# Side-chain swaps in a minibinder against a Cyanobium RodZ domain-containing protein

The target is a RodZ domain-containing protein from Cyanobium, or possibly one domain of it: MLGLPQLLSRRSLPVVDRSPVPTVGQRPLPAILATLRLEARGGQSWVRVERLEGEKVLDTILEPGQSRELALGSGLKIRSGRPDLLYVAVGTSRPQPIGGVSDLDWYEFRP

The starting minibinder: SSESDYEKMFKVIMIAGEVQMKFGHKKVEEFLDAVLEIAKKIMQAGKSFEVFKNKVKQNLNALKAQSKGDPKLEEAVEILEDRMEEVFNQ

Predicted structure:
Amino acid sequence: MLGLPQLLSRRSLPVVDRSPVPTVGQRPLPAILATLRLEARGGQSWVRVERLEGEKVLDTILEPGQSRELALGSGLKIRSGRPDLLYVAVGTSRPQPIGGVSDLDWYEFRP
Amino acid sequence: SSESDYEKMFKVIMIAGEVQMKFGHKKVEEFLDAVLEIAKKIMQAGKSFEVFKNKVKQNLNALKAQSKGDPKLEEAVEILEDRMEEVFNQ
């Protein structure tokens, strides 16, 4: 009997390095090497990205269809003026809006 | 707030973001942060664009006062005033 806790906690555990689809002859990259992709869809979005330690990485306006790829590293926090139009994907995940129209707070992304 | 009110708030946020991108000034960054916080609270409370506008104007007036003696910030404030007034008068 395996005594694994059924709780894979939401306490910022790294999820990406447990990719379910390993390629033949290659290993999935560790989660700390994963990328985070930002893309504005449907309209402009002001976006600010900082490392969790405080360094500003990006402070710009993305035009519709523009994207940026960032190393996730030890973690990023992201804030948008149009959270409903800013699409985010970590690693190979499907891009999703970072939030709804009123989600104007920082969002953290950790390995 | 209404869908039209949200659109006006987004325009104001975008103006602040554009000015911050152009000038990269710490006081403009702080002003943009304030605008975002005001917008969040107004949207969550279901309040009108008029309430949002009055609070933003108060913050913009404070920023203008802080700009005295700083030509870069004075130019940024002039742009903020001109562009935001267009939205405020819609």

Every structure and every effect on binding described here is a computed prediction, not a measurement.

## Helix 2 and the target's loops

The first mutant carries Met43→Phe in binder helix 2, and its predicted affinity is lower than that of the starting design, our initial reference. Met43 rests against target Ser102, while the phenyl ring also reaches Leu104. Extra hydrophobic contact would normally help, so the contacts do not explain the loss.

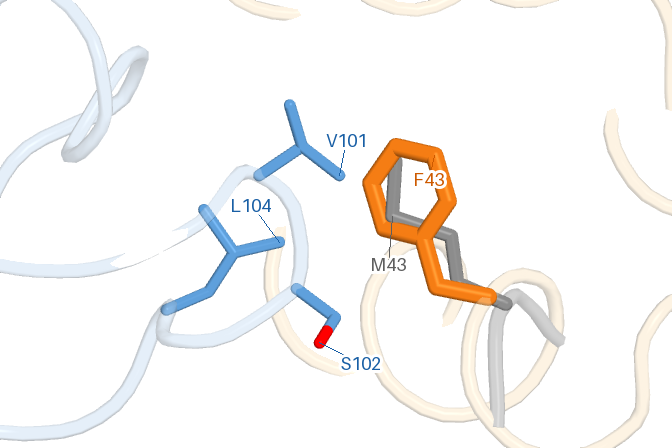
Met43→Phe beside target Val101, Ser102 and Leu104, with the old side chain gray, the new one orange and target residues blue. Throughout, dashed lines are the polar contacts of just the one model drawn; the text goes by what most predictions agree on, which may be fewer bonds.

Glu37→Asp, also in helix 2, is predicted to be beneficial, and this mutant becomes the reference. Either acid forms a salt bridge with target Arg79, but glutamate also lies close to target Asp105. The shorter aspartate probably keeps the attraction while easing the repulsion. Binder Glu29 also ceases to sit near the like charge of target Glu50.

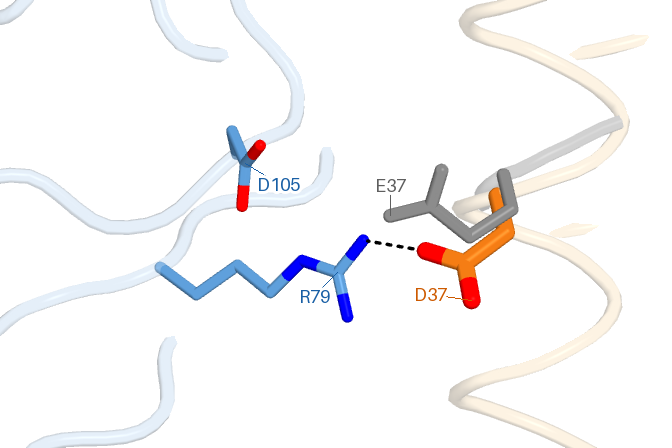
Glu37→Asp with target Arg79 and Asp105.

With Phe10→Met in helix 1, predicted affinity falls. Phenylalanine touches target loop residues Arg82 and Val101, whereas methionine meets only Arg82. A new hydrogen bond from binder Tyr6 to Arg82 apparently does not make up for the altered packing.

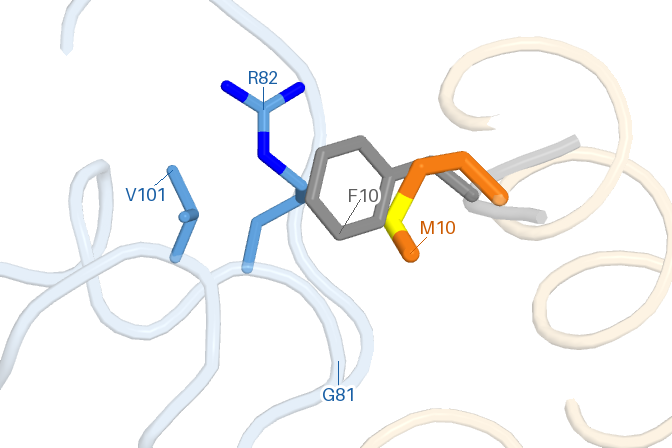
Phe10→Met with target Gly81, Arg82 and Val101.

The predicted effect of Lys40→His in helix 2 is negative. Lysine lies along target Leu104 and Asp105 and pairs with the latter's charge. Histidine, shorter and mostly uncharged, keeps only Leu104. The missing salt bridge is a likely cause, although binder Asp33 also loses its bridge to target Arg79.

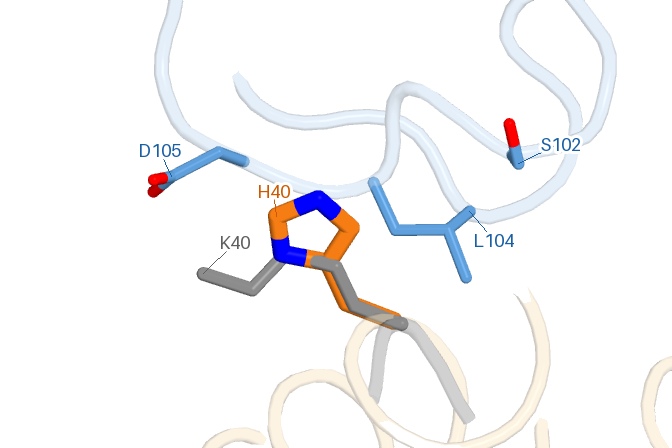
Lys40→His with target Ser102, Leu104 and Asp105.

## Around target Arg48 and Arg82

Glu29→Lys in helix 2 is expected to give a much weaker binder. Glutamate leans on Arg48, in a target strand, and pairs with target Lys56, despite having Asp59 nearby. Lysine finds a partner in target Glu50 but puts positive charge beside Arg48, which loses its salt bridge to binder Asp33. This patch seems to prefer an acid.

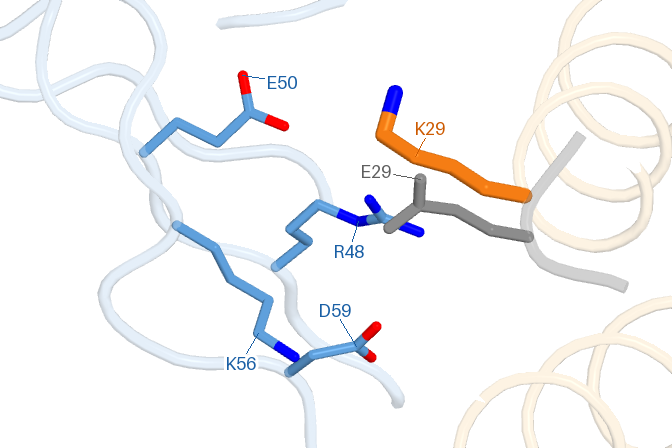
Glu29→Lys among target Arg48, Glu50, Lys56 and Asp59.

Combining Phe10→Leu with Glu29→Asp makes predicted affinity fall steeply. The mutant cannot be placed reliably on the target, so there are no new contacts to compare with the old, and neither swap can be blamed individually.

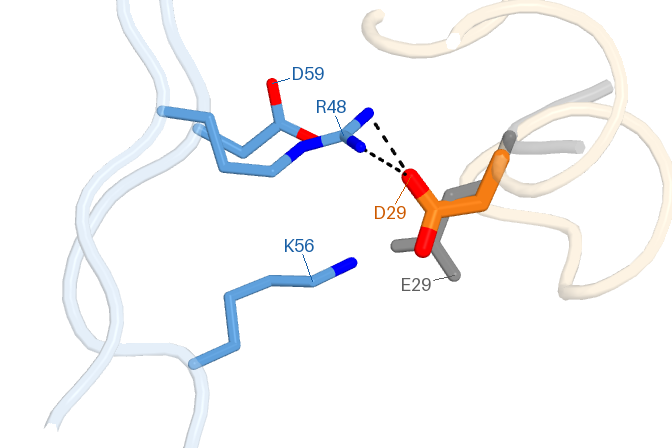
Glu29→Asp with target Arg48, Lys56 and Asp59.

Glu29→His alone is predicted to be strongly deleterious. Histidine still touches target Arg48 and avoids the repulsion from Asp59, but it has no salt bridge to Lys56. Removing the negative charge, even without reversing it, appears to be costly.

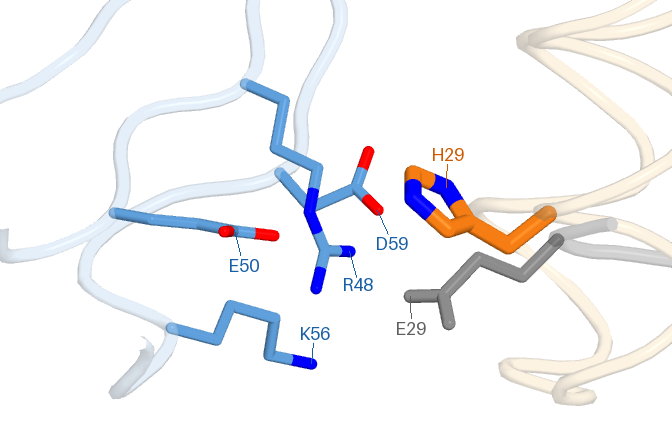
Glu29→His among target Arg48, Glu50, Lys56 and Asp59.

Back in helix 1, the Phe10→Ile mutant is expected to be a weaker binder. Like methionine, the branched isoleucine retains target Arg82 and lets go of Val101, and binder Glu29 ends up near target Glu50 again. Being hydrophobic is apparently not enough to stand in for the ring in this design.

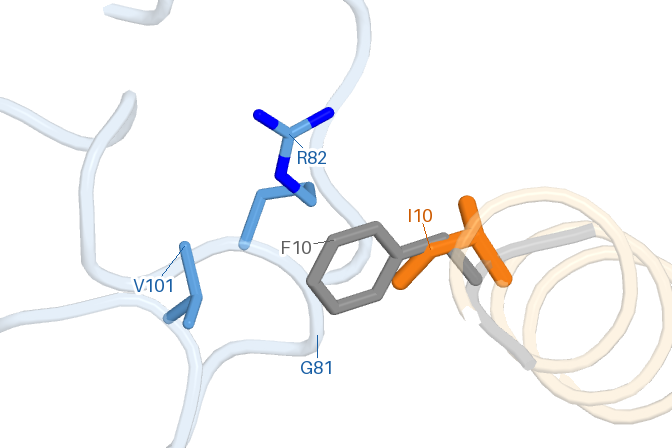
Phe10→Ile with target Gly81, Arg82 and Val101.

Predicted affinity is far lower when Gln20→Lys in helix 1 accompanies Glu29→Asp. Gln20 only grazes target Lys56 and Asp59; lysine bridges to Asp59 but sits near the positive charges of Arg48 and Lys56. Asp29 loses its hold on Arg48 and Lys56 while staying close to Asp59. Position 29 may need glutamate's reach as well as its charge, although aspartate is never tested alone.

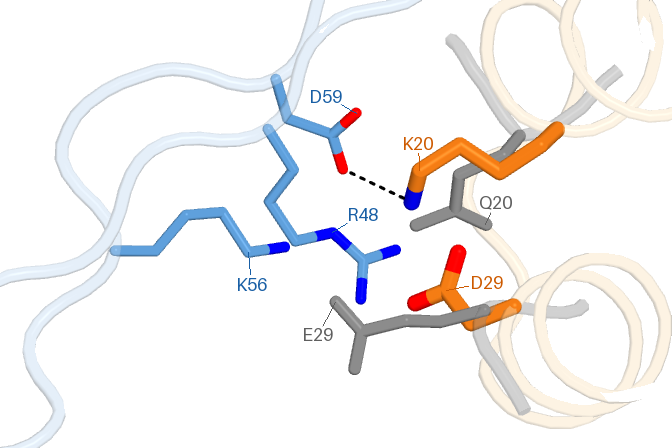
Gln20→Lys and Glu29→Asp with target Arg48, Lys56 and Asp59.

## The target's Val101 loop and its surroundings

Tyr6→Val in helix 1 and Gln44→Arg in helix 2 together raise predicted affinity, and both enter the reference. Valine gives up tyrosine's contact with target Val101. Binder Gln44 has no lasting partner, whereas arginine donates a hydrogen bond to the backbone of target Ser102 and forms salt bridges with Asp103 and Asp105. A long cation suits this acidic loop, but the contributions of the two swaps cannot be separated.

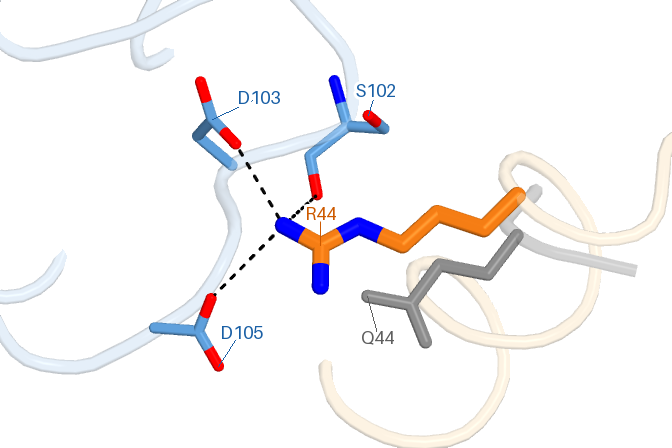
Binder Gln44→Arg with target Ser102, Asp103 and Asp105.

For Met14→His in helix 1 plus Asp37→Trp, the predicted effect is negative. Methionine touches target Gln44 and Ile61, histidine only Ile61. Tryptophan forfeits the salt bridge to target Arg79 and finds no stable contact in exchange. Elsewhere, target Arg48 trades binder Asp33 for Glu29 as its charge partner, and Glu29 releases Lys56. Either swap could account for the decline.

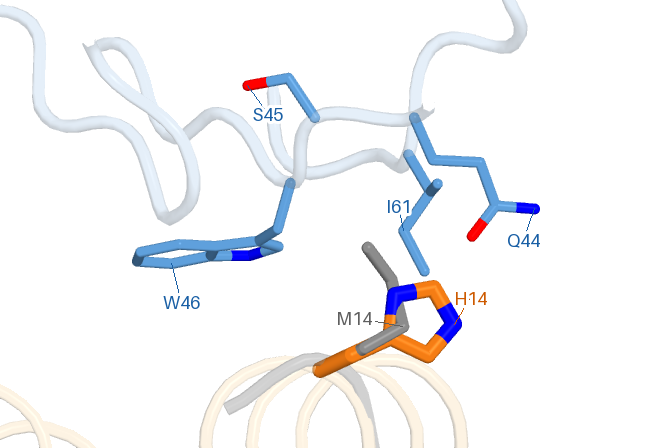
Met14→His with target Gln44, Ser45, Trp46 and Ile61.

Predicted affinity rises with Phe10→Ser, which is carried into the reference. Serine touches only target Arg82, but binder Val6 now settles against Val101. Binder Met21 also reaches target Asp59, while Glu29 leaves that acid's vicinity and switches its salt bridge from Lys56 to Arg48.

Methionine and isoleucine also keep only Arg82, yet lower predicted affinity, so that contact cannot explain the gain. A small residue may let the binder seat itself differently. The background matters to this comparison, since those earlier mutants still have Tyr6 and Gln44.

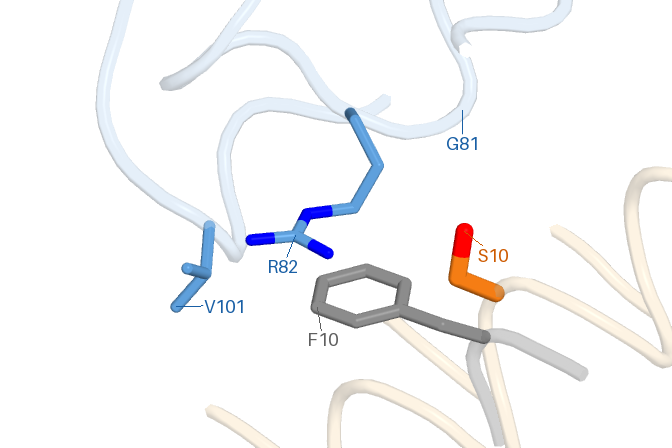
Phe10→Ser with target Gly81, Arg82 and Val101.

The helix 1 pair Val6→Met and Glu7→Lys is expected to make a far weaker binder. Val6 by now touches target Arg82 and Val101, and methionine keeps only Val101. Position 7 has no persistent target contact with either side chain. Further away, the binder loses the contacts of Met21 with Asp59, Asp33 with Arg79 and Met43 with Val101. The interface seems to shift, whether through added bulk or reversed charge.

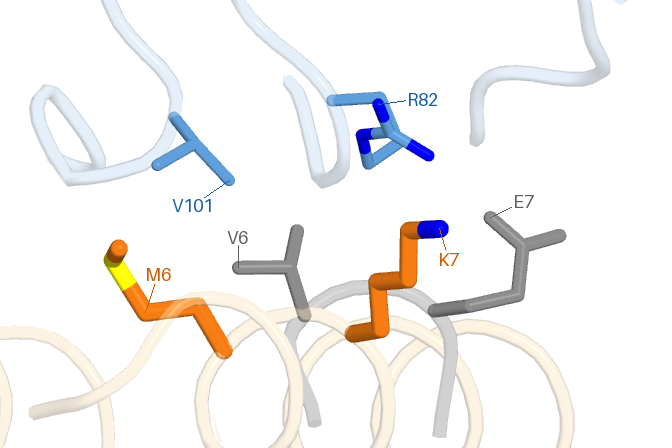
Val6→Met and Glu7→Lys with target Arg82 and Val101.

Ser10→Phe, combined with Gln66→Lys in helix 3, is predicted to be deleterious. Neither residue at 66 engages the target. The ring takes target Val101 back from binder Val6, Met21 leaves target Asp59, and Glu29 returns to Lys56. This reversal supports the idea that serine permits a better seating, though Lys66 could contribute.

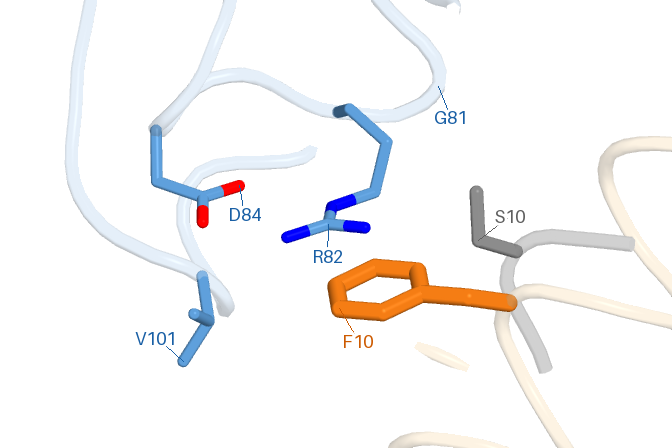
Ser10→Phe with target Gly81, Arg82, Asp84 and Val101.

## Around target Ile61, Arg79 and Ser102

Glu18→Ala in helix 1 with Leu36→Ile in helix 2 lowers predicted affinity. Alanine loses glutamate's contact with Ile61 on a target strand. Isoleucine keeps leucine's partners, target Trp46 and Arg79, and adds Leu104, but binder Lys40 loses Leu104 in turn. The cost could come from either position.

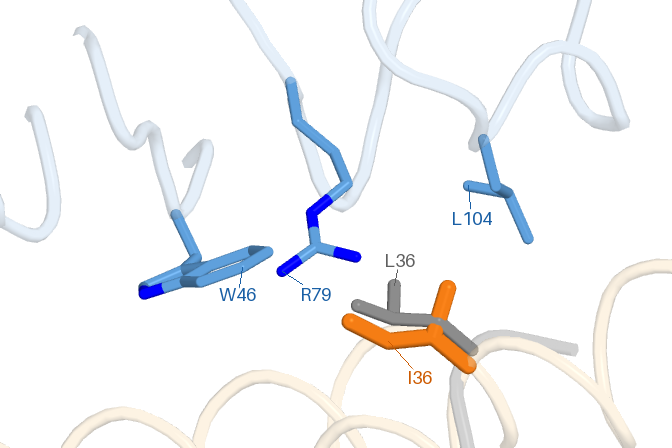
Leu36→Ile with target Trp46, Arg79 and Leu104.

Met43→Val is predicted to be neutral, and the reference keeps methionine. The smaller side chain stays on target Ser102 but no longer reaches Val101, suggesting that this particular contact adds little.

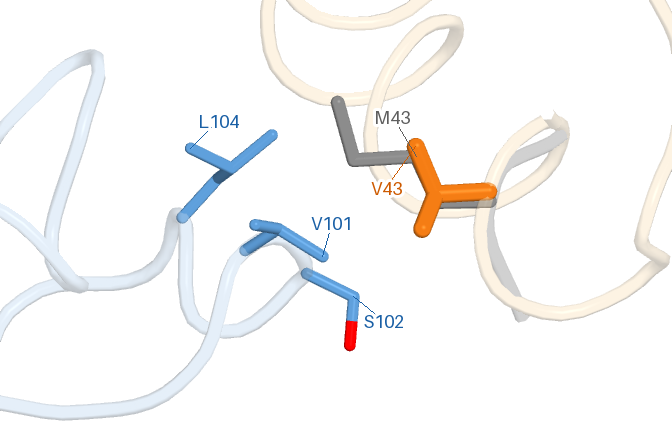
Met43→Val with target Val101, Ser102 and Leu104.

With Glu18→Lys, predicted affinity is lower. Both side chains lie against target Ile61, so the local contact offers no explanation. Elsewhere, binder Arg44 loses its hydrogen bonding to target Ser102 and Met21 comes off Asp59, so the charge reversal may act by disturbing the overall fit.

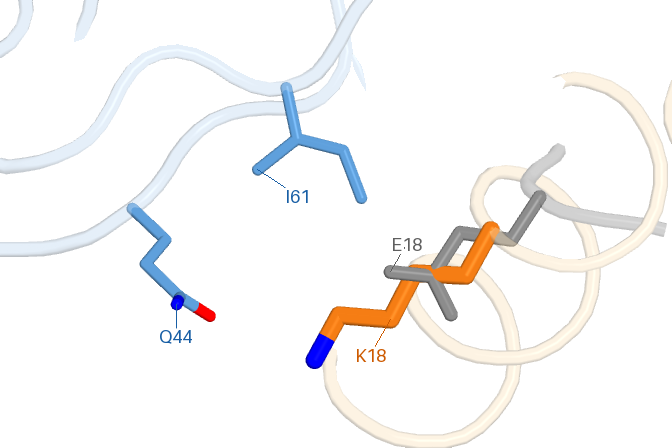
Glu18→Lys with target Gln44 and Ile61.

Asp33→Glu in helix 2 leaves predicted affinity about the same and is not kept. Both acids pair with target Arg79, although binder Leu36 stops touching that arginine. Chain length seems to matter little here.

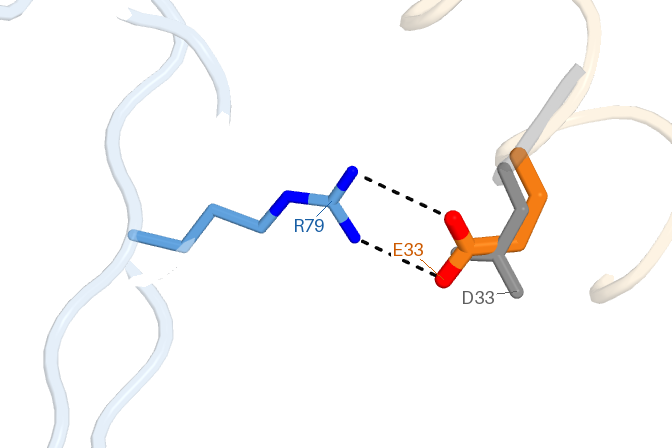
Asp33→Glu with target Arg79.

The Glu18→Arg mutant is expected to be a weaker binder. Locally it looks attractive: arginine keeps target Ile61 and adds a hydrogen bond to target Gln44 and a salt bridge to Glu63. However, binder Met21 loses Asp59, Asp33 loses Arg79, and Arg44 loses the Ser102 backbone. As with lysine, a cation here may cost more across the interface than it gains nearby.

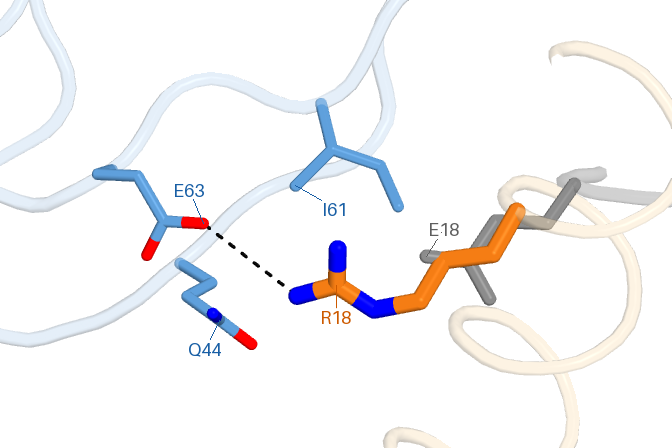
Glu18→Arg with target Gln44, Ile61 and Glu63.

## The whole interface

The best design carries Tyr6→Val, Phe10→Ser, Glu37→Asp and Gln44→Arg. Its predicted affinity is far higher than that of the start, and its interface is modelled with confidence.

Its sequence: SSESDVEKMSKVIMIAGEVQMKFGHKKVEEFLDAVLDIAKKIMRAGKSFEVFKNKVKQNLNALKAQSKGDPKLEEAVEILEDRMEEVFNQ

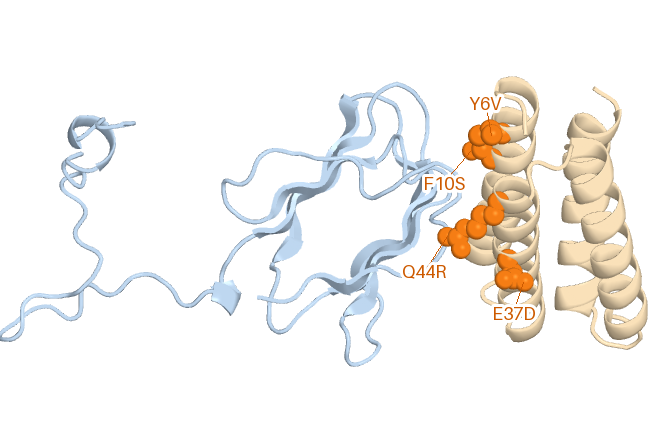
The final complex, with the target pale blue, the binder pale orange and side chains that differ from the start as orange spheres.

On helix 2, the predictions favor matching the target's charges. That means glutamate at 29 facing Arg48, either acid at 33 facing Arg79, and Lys40 and Arg44 facing Asp105 and Asp103 respectively. Aspartate is preferred at 37, although its bridge to Arg79 is not among the final contacts. Binder Leu32 and Leu36 cover target Trp46, and position 43 accepts methionine or valine.

On helix 1, they favor compact Val6 and Ser10 beside target Arg82, with Val6 also covering Val101. Met14, Glu18 and Met21 lie along the target strand from Asp59 to Ile61.

Above all, the predictions argue against replacing binder Glu29 or combining Met6 with Lys7. They also disfavor a cation at 18, histidine at 40 and phenylalanine at 43, even where the new side chain picks up extra contacts.